# Fitting a nanobody to the charged helices of RelE

How does a binder grip a surface whose side chains are mostly content to stay in water? This site on the addiction module toxin RelE, from unclassified Candidatus Micrarchaeota, is largely helical and crowded with glutamate, arginine and lysine, with a few hydrophobic residues among them. Covering those charges carries a cost unless the binder offers polar partners in return.

The target sequence: MSVKVKLVNEARDEYERLREETKLQTARGIGNSDEIRLPSSINRKAELLKSNPAYGDKIPRKLWPKELAAKYALTNLWRVELTNFWRMLYILKGDEVELLCFVLVISDHRRYDKLFGYKRR

The starting nanobody, a VHH of 124 residues: QVQLQESGGGLVQAGDSLRLSCAASGRTFSILRMGWFRQAPGKEREFVAGIYPSGRYTHYADFVKGRFTISRDNVKNTVYLQMNSLKPEDTAVYYCAAATTYGLGGLSIGYDYWGQGTQVTVSS

A model of the two together, with the target as the first chain:
Amino acid sequence: MSVKVKLVNEARDEYERLREETKLQTARGIGNSDEIRLPSSINRKAELLKSNPAYGDKIPRKLWPKELAAKYALTNLWRVELTNFWRMLYILKGDEVELLCFVLVISDHRRYDKLFGYKRR
Amino acid sequence: QVQLQESGGGLVQAGDSLRLSCAASGRTFSILRMGWFRQAPGKEREFVAGIYPSGRYTHYADFVKGRFTISRDNVKNTVYLQMNSLKPEDTAVYYCAAATTYGLGGLSIGYDYWGQGTQVTVSS
């Protein structure tokens, strides 16, 4: 079975923004910020998902945010943690020959909690 | 604080073009992620287009299909939605939205500041 990981839509744009910011900060001599650490964390978790797409936590259907579920026509939803309490949300699509892991959301913990309707933390 | 004011809505015929503007005041516009949403009567508010602070990264809802273009002018503190080839199903109140944080950009929950909306009506 082949597993591919793809960042789509806003998640792709956020990842590309973080990579560009890392280049800019590195050129200015900044070596230790959340933006510098996030791209490598995303890459590491993407590699883990390629070898184990069930590495994250499966989110029960009853907890799916309605707007997200409608936008992506969800049939499953998974979560994996990144550095500094950031989260990636992803879906699995495919068959026993090829499985696609689509990363839909990259979010800090406050935006994540807001998306799922948790009270302020 | 951010205050957003949409303009440019109106009544047009199918196939026409219309350009919406959203003027922002308060916080520095250059750090704001901006978006356009729309809401037809009896429907949920839905994402139309989004643009990151630099203007380099844009994304669109599938129904746009190349007909709309989001852009921004960081000197004029204004975001635009150029709407071409308008259809009756584009009839809605269009809302400008802004956030200082990233993530959730295609979702209404991802935006903190909202305009009052501008009506766009497309007749057959």
């Amino acid at each position: 079975m082949s597993v591919k990981v793809k960042l789509v839509n806003e998640a792709r744009d956020e990842y590309e923004r973080l990579r560009e910011e890392t280049k800019l900060q590195t050129a200015r001599g900044i070596g230790n910020s959340d933006e510098i650490r996030l791209p490598s964390s995303i890459n590491r978790k993407a590699e883990l998902l390629k070898s184990n797409p069930a590495y994250g936590d499966k989110i029960p259907r009853k907890l799916w945010p309605k707007e997200l579920a409608a936008k992506y026509a969800l049939t499953n939803l998974w979560r994996v943690e990144l550095t500094n309490f950031w989260r990636m949300l992803y879906i699995l699509k495919g068959d026993e020959v090829e499985l696609l892991c689509f990363v839909l959301v990259i979010s800090d913990h406050r935006r994540y909690d807001k998306l799922f309707g948790y009270k302020r933390r | 604080q951010v205050q957003l004011q949409e303009s440019g809505g109106g009544l047009v015929q199918a196939g026409d073009s219309l350009r919406l503007s959203c003027a922002a005041s308060g916080r520095t516009f250059s750090i704001l992620r901006m978006g356009w949403f729309r809401q037809a009567p009896g429907k949920e508010r839905e994402f139309v287009a989004g643009i990151y602070p630099s203007g380099r990264y844009t994304h669109y809802a599938d129904f746009v299909k190349g007909r709309f273009t989001i852009s921004r002018d960081n000197v004029k503190n204004t975001v635009y939605l150029q709407m071409n080839s308008l259809k009756p199903e584009d009839t809605a109140v269009y809302y400008c939205a802004a956030a200082t944080t990233y993530g959730l950009g295609g979702l209404s929950i991802g935006y903190d500041y909202w305009g009052q909306g501008t009506q766009v009506t497309v007749s057959s």

All structures and binding effects here are computed, not measured. Numbering runs sequentially along each chain, without an antibody scheme. Each round applies swaps to the incumbent, the best design so far.

## Round 1: Ile109→Leu/Asp112→Phe

With Ile109→Leu/Asp112→Phe in CDR3, affinity is predicted to fall sharply. In the incumbent, Ile109 rests against the target's Lys114 and Leu115, while Asp112 forms salt bridges with its Arg111 and Lys114. The variant cannot be placed reliably, so there are no new contacts to read. Losing the carboxylate is a plausible cause, though the swaps are not separated.

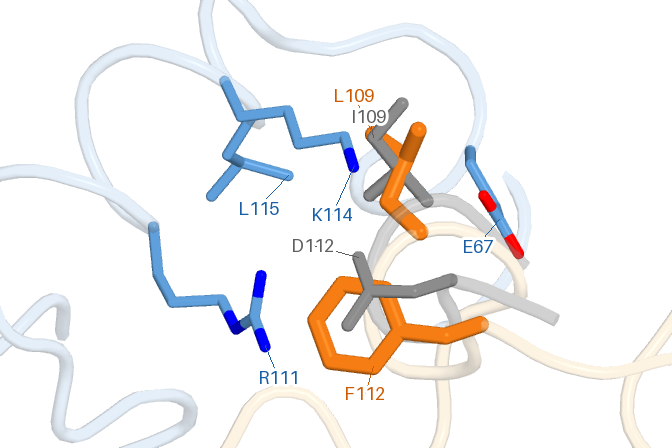
Ile109→Leu/Asp112→Phe beside target Glu67, Arg111, Lys114 and Leu115, with old side chains gray, new ones orange and target residues blue. These views use one predicted model apiece and draw its polar contacts as dashes; the description keeps to bonds found in a majority of the models.

## Round 2: Leu32→Tyr/Asp112→Phe

Carrying Leu32→Tyr/Asp112→Phe, the binder forms a much weaker modelled interaction than the incumbent, and its position becomes uncertain. Leu32, in CDR1, has no consistent contact to lose. Suspicion therefore returns to binder position 112, where a phenyl ring cannot replace the salt bridges.

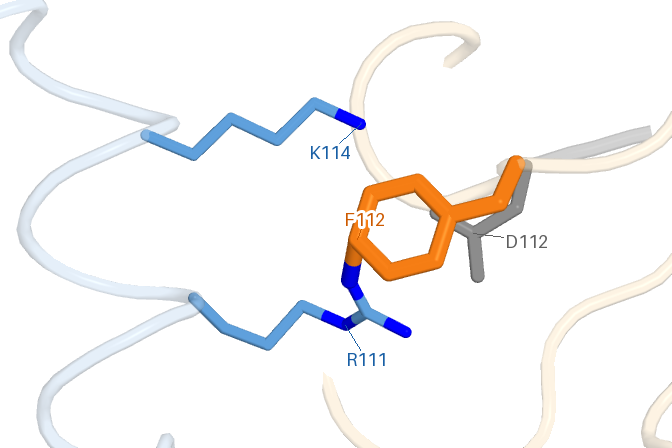
Asp112→Phe with target Arg111 and Lys114.

## Round 3: Thr101→Ile/Leu104→Ile

For Thr101→Ile/Leu104→Ile in CDR3, the computed effect on binding is strongly unfavorable. Thr101 lies against target Arg111 and hydrogen-bonds to it, and Leu104 nestles among target Val105, Arg111 and Leu115. The first swap removes a hydroxyl, and the second moves a branch closer to the backbone. Either could explain why no dependable complex emerges.

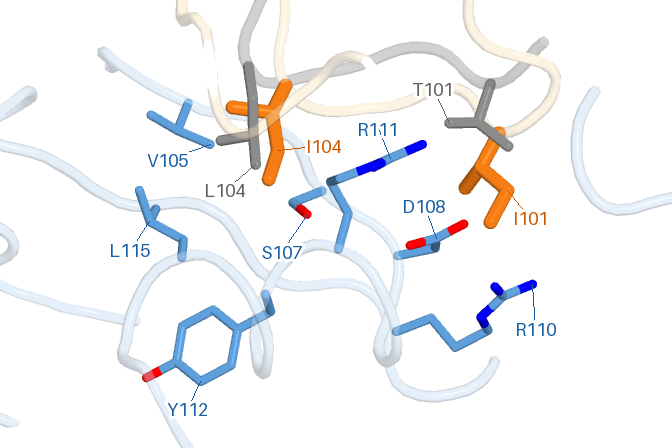
Thr101→Ile/Leu104→Ile among target residues including Val105, Asp108, Arg111 and Leu115.

## Round 4: Arg33→Tyr/Ile109→Leu

After Arg33→Tyr/Ile109→Leu, affinity is expected to drop steeply. Arg33, in CDR1, sits close to target Arg111, so removing its positive charge might seem helpful. Yet the variant has no well-defined binding mode. The arginine may support the binder's loops, or leucine may fit poorly against target Lys114 and Leu115 in this background; the contacts do not decide it.

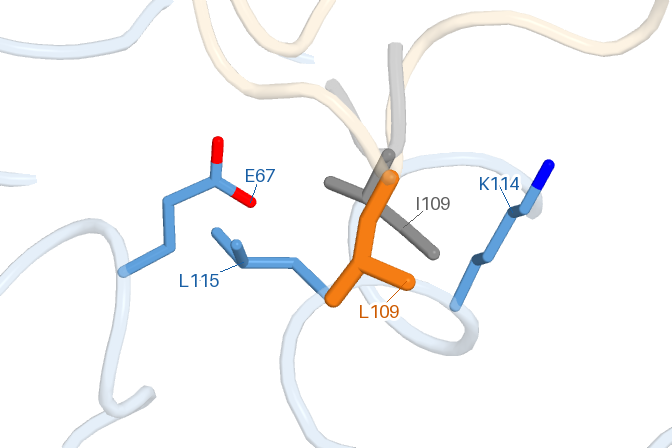
Ile109→Leu with target Glu67, Lys114 and Leu115.

## Round 5: Tyr102→Asp/Gly103→Arg

Bearing Tyr102→Asp/Gly103→Arg in CDR3, the nanobody is predicted to bind far more weakly than the incumbent. Tyr102 leans on target Glu14 and Arg17, while Gly103 only grazes target Glu14 and Ile106. The new arrangement is unresolved, but aspartate could repel that glutamate, and arginine may be too bulky for a place held by glycine.

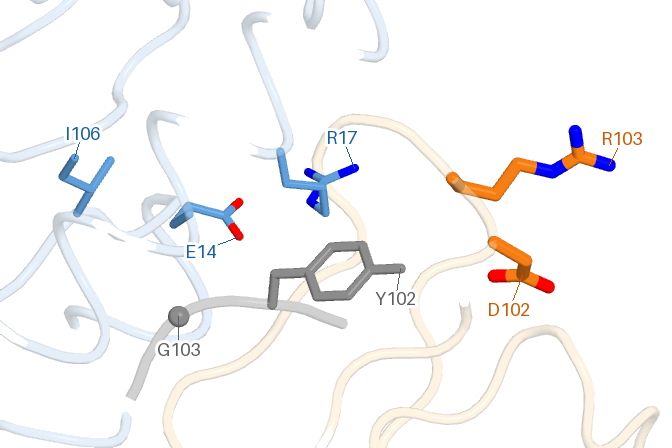
Tyr102→Asp/Gly103→Arg overlaid on the earlier design's pose, with target Glu14, Arg17 and Ile106.

## Round 6: Leu32→Tyr/Tyr102→Asn

The predicted effect of Leu32→Tyr/Tyr102→Asn on binding is roughly neutral, and the starting design stays. Tyr32 finds no regular partner, like the leucine before it. Asn102 still touches target Glu14 but gives up Arg17.

In CDR2, Tyr57 trades target Asp13 for Glu20, His59 loses its hydrogen bond to that aspartate, and Tyr52 stops packing against target Glu14. The ring at binder position 102 is apparently dispensable in this setting.

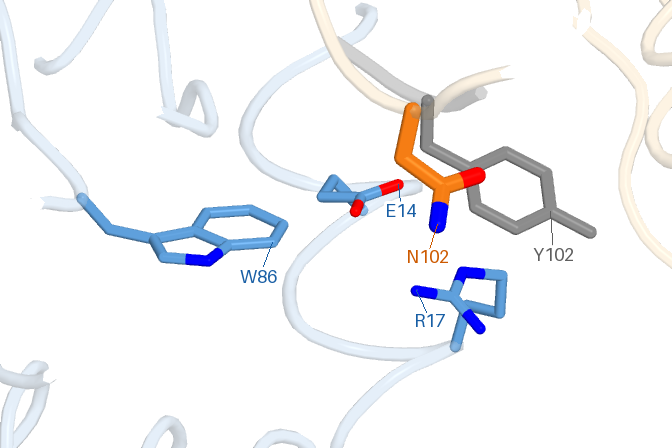
Tyr102→Asn with target Glu14, Arg17 and Trp86.

## Round 7: Tyr52→Trp/Tyr102→Lys

With Tyr52→Trp/Tyr102→Lys, computed affinity decreases greatly. Tyr52 lies across target Asp13, Glu14 and Arg17 and hydrogen-bonds to the glutamate. Tryptophan is larger and lacks the hydroxyl, while Lys102 would bring positive charge toward target Arg17. Both are possible liabilities, but the model is too uncertain to distinguish them.

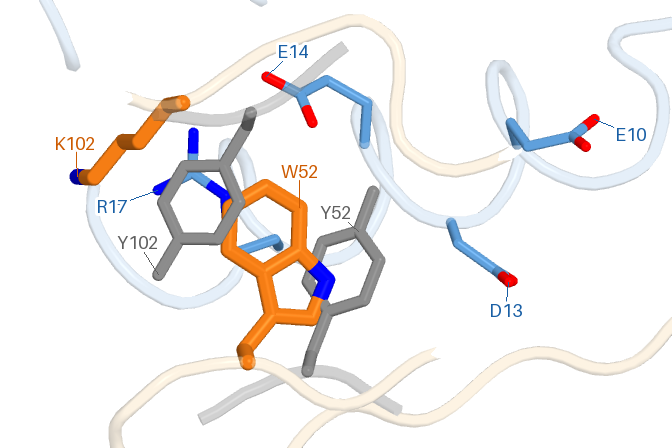
Tyr52→Trp/Tyr102→Lys with target Glu10, Asp13, Glu14 and Arg17.

## Round 8: Thr58→Gly/Gly106→Ser

Carrying Thr58→Gly/Gly106→Ser, the binder forms a stronger predicted interaction and becomes the incumbent. In CDR3, Gly106 offers only a backbone hydrogen bond to target Lys71. Ser106 hydrogen-bonds to both Lys71 and Glu10 of the target, and its backbone also engages that glutamate. Position 58, in CDR2, merely brushes target Asp13 before and after.

Elsewhere, binder Thr101 gains contact with target Asp108, and binder Tyr102 with target Trp86. Binder Tyr57 exchanges target Asp13 and Glu16 for Glu20, and binder Tyr52 also leaves that aspartate. The serine's link between two charged residues is the likelier source of the gain, although neither swap is tested alone.

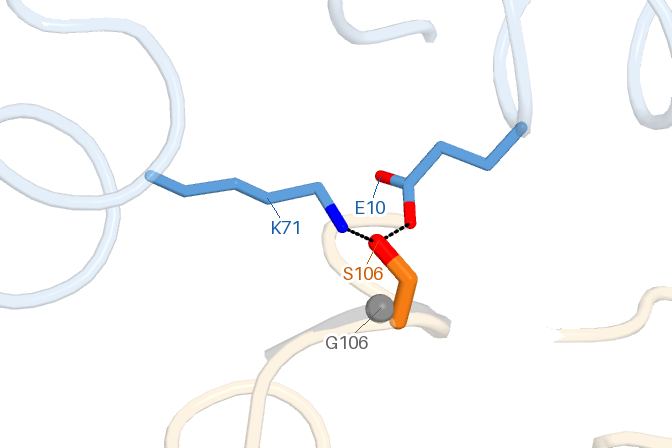
Gly106→Ser with target Glu10 and Lys71.

## Round 9: Gly58→Thr/Asp112→Phe

For Gly58→Thr/Asp112→Phe, the modelled effect on binding is severely unfavorable. The first swap simply restores the original residue at the interface's edge. The second again removes the salt bridges to target Arg111 and Lys114, and the binder no longer docks convincingly, even with Ser106 present.

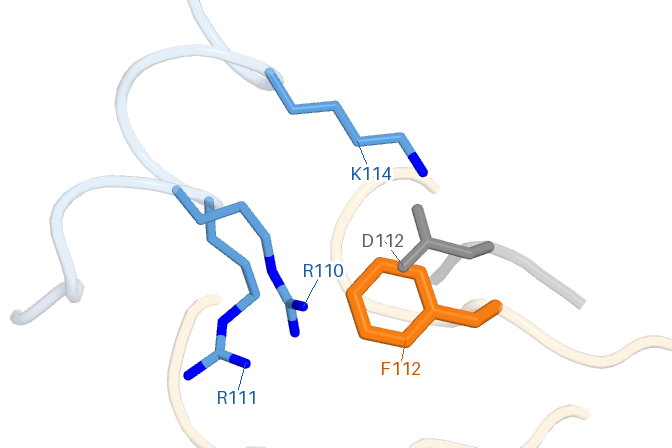
Asp112→Phe with target Arg110, Arg111 and Lys114.

## Round 10: Tyr102→Asn/Ile109→Leu

Given Tyr102→Asn/Ile109→Leu, affinity is expected to fall a long way. The incumbent's Tyr102 contacts target Glu14, Arg17 and Trp86 and makes backbone hydrogen bonds with target Ser107 and Asp108. Its Ile109 sits against target Glu67 and Leu115.

The variant yields no trustworthy geometry. Since Asn102 is tolerated in round 6, context seems to matter: the ring may count for more now that it meets the tryptophan, or these two swaps may combine badly.

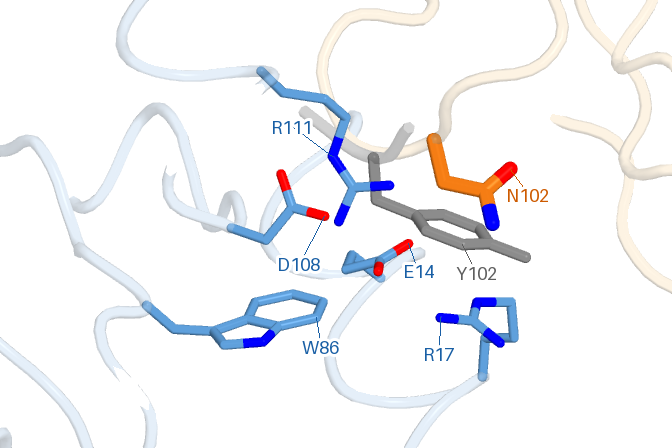
Tyr102→Asn with target Glu14, Arg17, Trp86, Asp108 and Arg111.

## Round 11: Tyr102→Asn/Asp112→Phe

With Tyr102→Asn/Asp112→Phe, the binder's computed hold is far weaker than the incumbent's, and its orientation is unclear. It gives up both the ring against target Trp86 and the charge facing target Arg111 and Lys114. Every variant with Phe112 so far fares badly, so this says little about the asparagine.

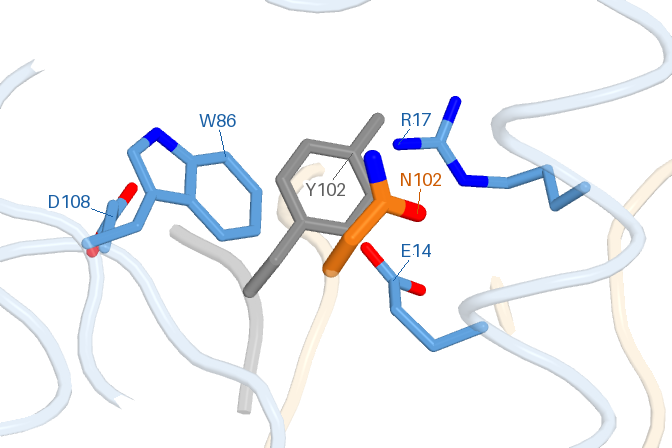
Tyr102→Asn with target Glu14, Arg17, Trp86 and Asp108.

## Round 12: Tyr102→Phe/Ile109→Ser

The pair Tyr102→Phe/Ile109→Ser has a strongly adverse predicted effect on binding. Phenylalanine keeps the ring and drops only the hydroxyl, whereas serine removes most of the hydrocarbon that meets target Glu67 and Leu115. Lost packing is a reasonable guess, but with no reliable structure the hydroxyl cannot be dismissed.

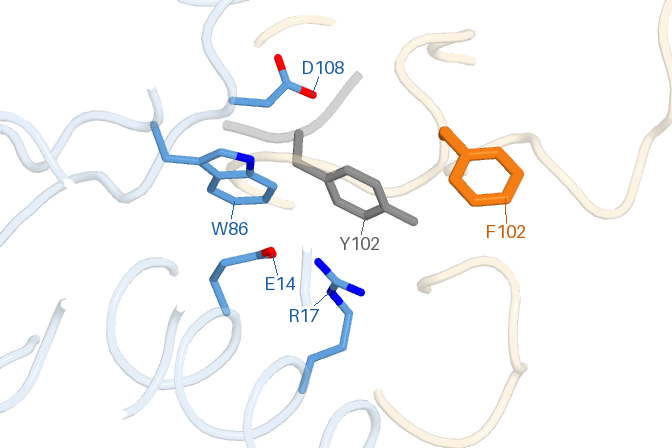
Tyr102→Phe overlaid on the earlier design's pose, with target Glu14, Arg17, Trp86 and Asp108.

## Round 13: Tyr52→Gln/Tyr111→Ser

After Tyr52→Gln/Tyr111→Ser, modelled affinity plunges and the complex is poorly defined. Tyr52 hydrogen-bonds to target Glu14 and covers it and Arg17 with a flat face that glutamine cannot match. Tyr111, in CDR3, hardly reaches target Arg111, though it could help shape its own loop.

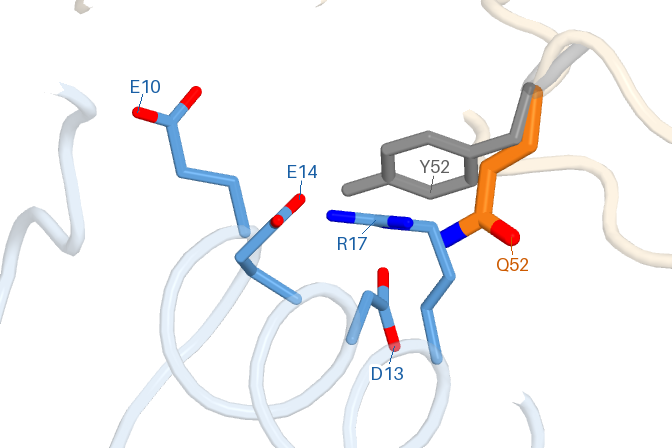
Tyr52→Gln overlaid on the earlier design's pose, with target Glu10, Asp13, Glu14 and Arg17.

## Round 14: Gly58→Thr/Ile109→Leu

Carrying Gly58→Thr/Ile109→Leu, the nanobody is predicted to bind more strongly than the incumbent, and replaces it. Leu109 keeps the isoleucine's packing against target Glu67 and Leu115 and its backbone hydrogen bonds to target Glu67 and Arg111, and now reaches target Pro65. Thr58 makes no lasting contact. Binder Tyr57 gains packing and a hydrogen bond with target Glu21, while binder Arg56 loses its salt bridge to target Glu20.

Leucine branches farther from the backbone, which may let it meet the proline. It also appears in the heavy losses of rounds 1, 4 and 10, however, so any benefit seems to depend on its companions.

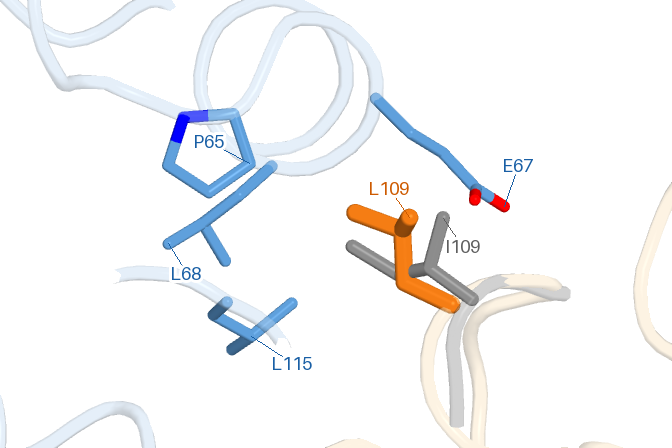
Ile109→Leu with target Pro65, Glu67, Leu68 and Leu115.

## Round 15: Ser108→Phe/Leu109→Ile

For Ser108→Phe/Leu109→Ile in CDR3, the expected effect on binding is highly unfavorable. Ser108 holds target Glu67 through both side-chain and backbone hydrogen bonds, and the variant finds no settled alternative. Earlier incumbents accommodate Ile109, so the likelier culprit is a bulky ring replacing a small hydroxyl beside a carboxylate.

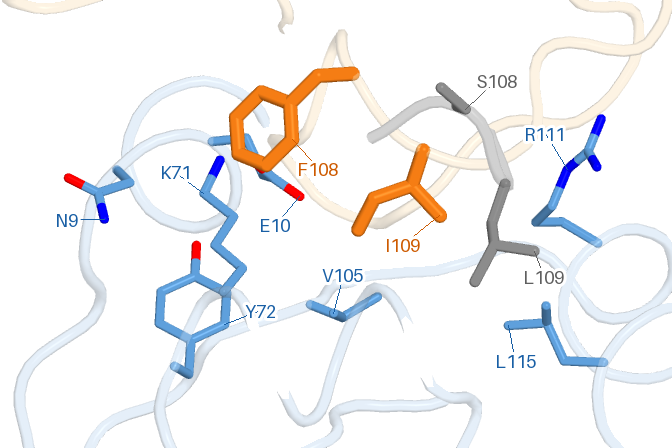
Ser108→Phe/Leu109→Ile overlaid on the earlier design's pose, with target residues including Glu10, Lys71, Tyr72 and Leu115.

## Round 16: Leu107→Phe/Asp112→His

With Leu107→Phe/Asp112→His in CDR3, affinity is predicted to decrease drastically. Leu107 fits against target Glu67, Leu68 and Lys71, where a rigid ring may be crowded. Histidine, mostly neutral, cannot reproduce the aspartate's pairing with target Arg111 and Lys114. No credible placement remains to apportion the blame.

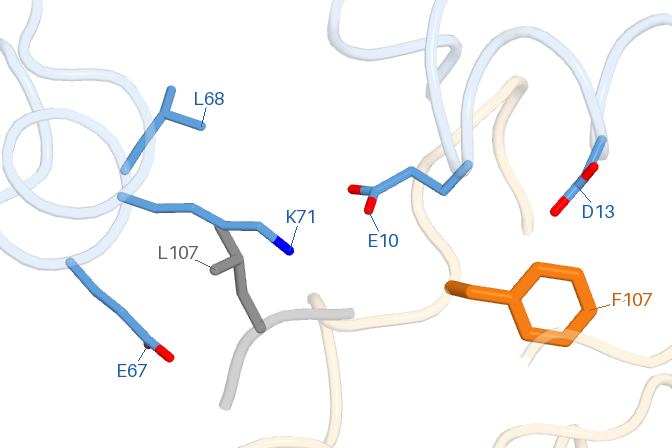
Leu107→Phe overlaid on the earlier design's pose, with target residues including Glu67, Leu68 and Lys71.

## Round 17: Tyr52→Asp/Leu107→Ile

Bearing Tyr52→Asp/Leu107→Ile, the binder makes a far weaker computed interaction than the incumbent. Aspartate would remove the aromatic surface and put negative charge beside target Glu14, while isoleucine would reshape the contact with target Leu68. Both readings rest on the incumbent's structure, since the variant's is unreliable.

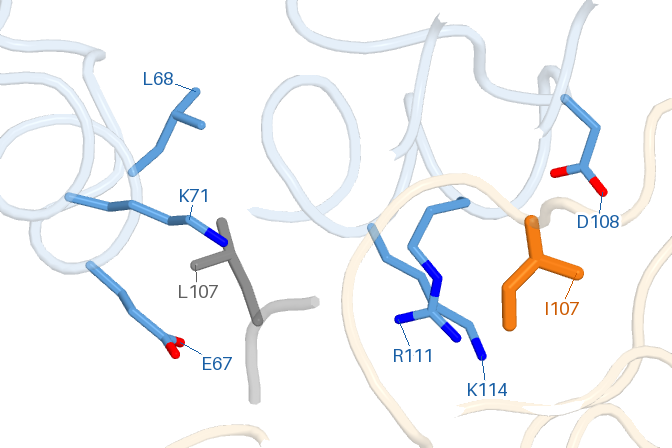
Leu107→Ile overlaid on the earlier design's pose, with target residues including Glu67, Leu68 and Lys71.

## Round 18: Tyr102→Phe/Leu109→Ser

The modelled effect of Tyr102→Phe/Leu109→Ser on binding is very unfavorable, with no clear docking position. Phe102 could in principle still meet target Arg17 and Trp86, but serine is probably too short and polar to span target Pro65, Glu67 and Leu115. As in round 12, the two effects remain entangled.

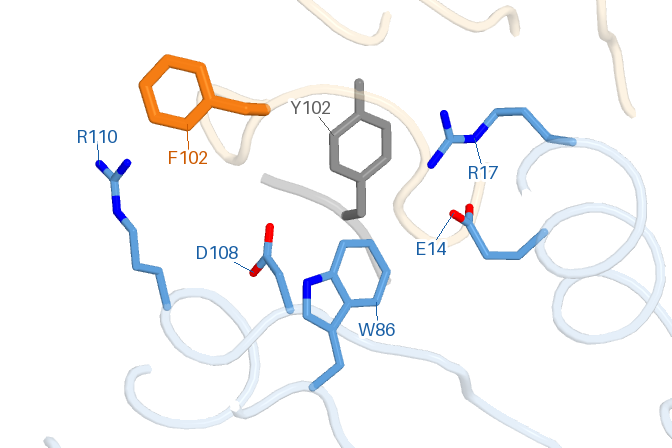
Tyr102→Phe overlaid on the earlier design's pose, with target Glu14, Arg17, Trp86, Asp108 and Arg110.

## The resulting design

The overall best comes from round 14: QVQLQESGGGLVQAGDSLRLSCAASGRTFSILRMGWFRQAPGKEREFVAGIYPSGRYTHYADFVKGRFTISRDNVKNTVYLQMNSLKPEDTAVYYCAAATTYGLGSLSLGYDYWGQGTQVTVSS

Because Thr58 is restored, it differs from the start only by Gly106→Ser/Ile109→Leu. Its predicted binding is far better than the starting design's, and its interface is modelled with confidence.

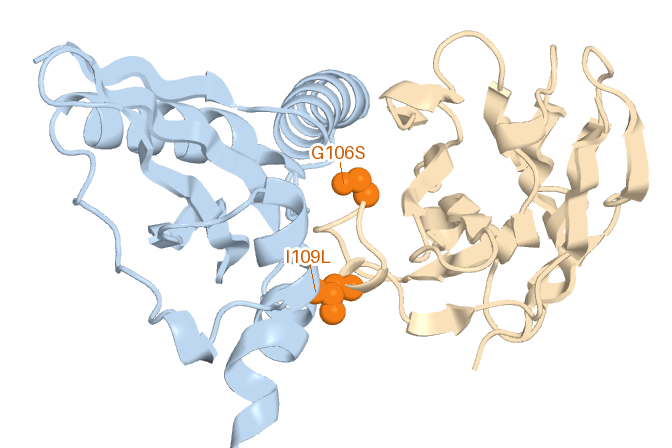
The whole final complex, with the target pale blue, the binder pale orange and the changed side chains, Ser106 and Leu109, as orange spheres.

## What this target wants from a binder

The predictions favor a CDR3 that mixes small polar residues with leucines. On the polar side, Thr101 hydrogen-bonds to target Arg111, Ser106 links target Glu10 and Lys71, Ser108 holds target Glu67, and Asp112 pairs with target Arg111 and Lys114. For packing, Leu104 meets target Val105 and Leu115, Leu107 covers target Leu68, and Leu109 extends from target Leu115 to Pro65.

They also favor keeping the binder's tyrosines at 52, 57 and 102 along the target helix from Glu14 to Glu21, with the last also touching target Trp86. Tyr57 is never varied, and asparagine at 102 is tolerated in one context only.

The swaps to avoid are those that remove the binder's negative charge at 112, put rings at 107 or 108, shrink 109 to serine, or introduce charge at 52, 102 or 103. Even replacing its Arg33, or moving a branch at 104 or 107, accompanies large predicted losses. Each warning comes from paired swaps, and the most often repeated is to keep Asp112.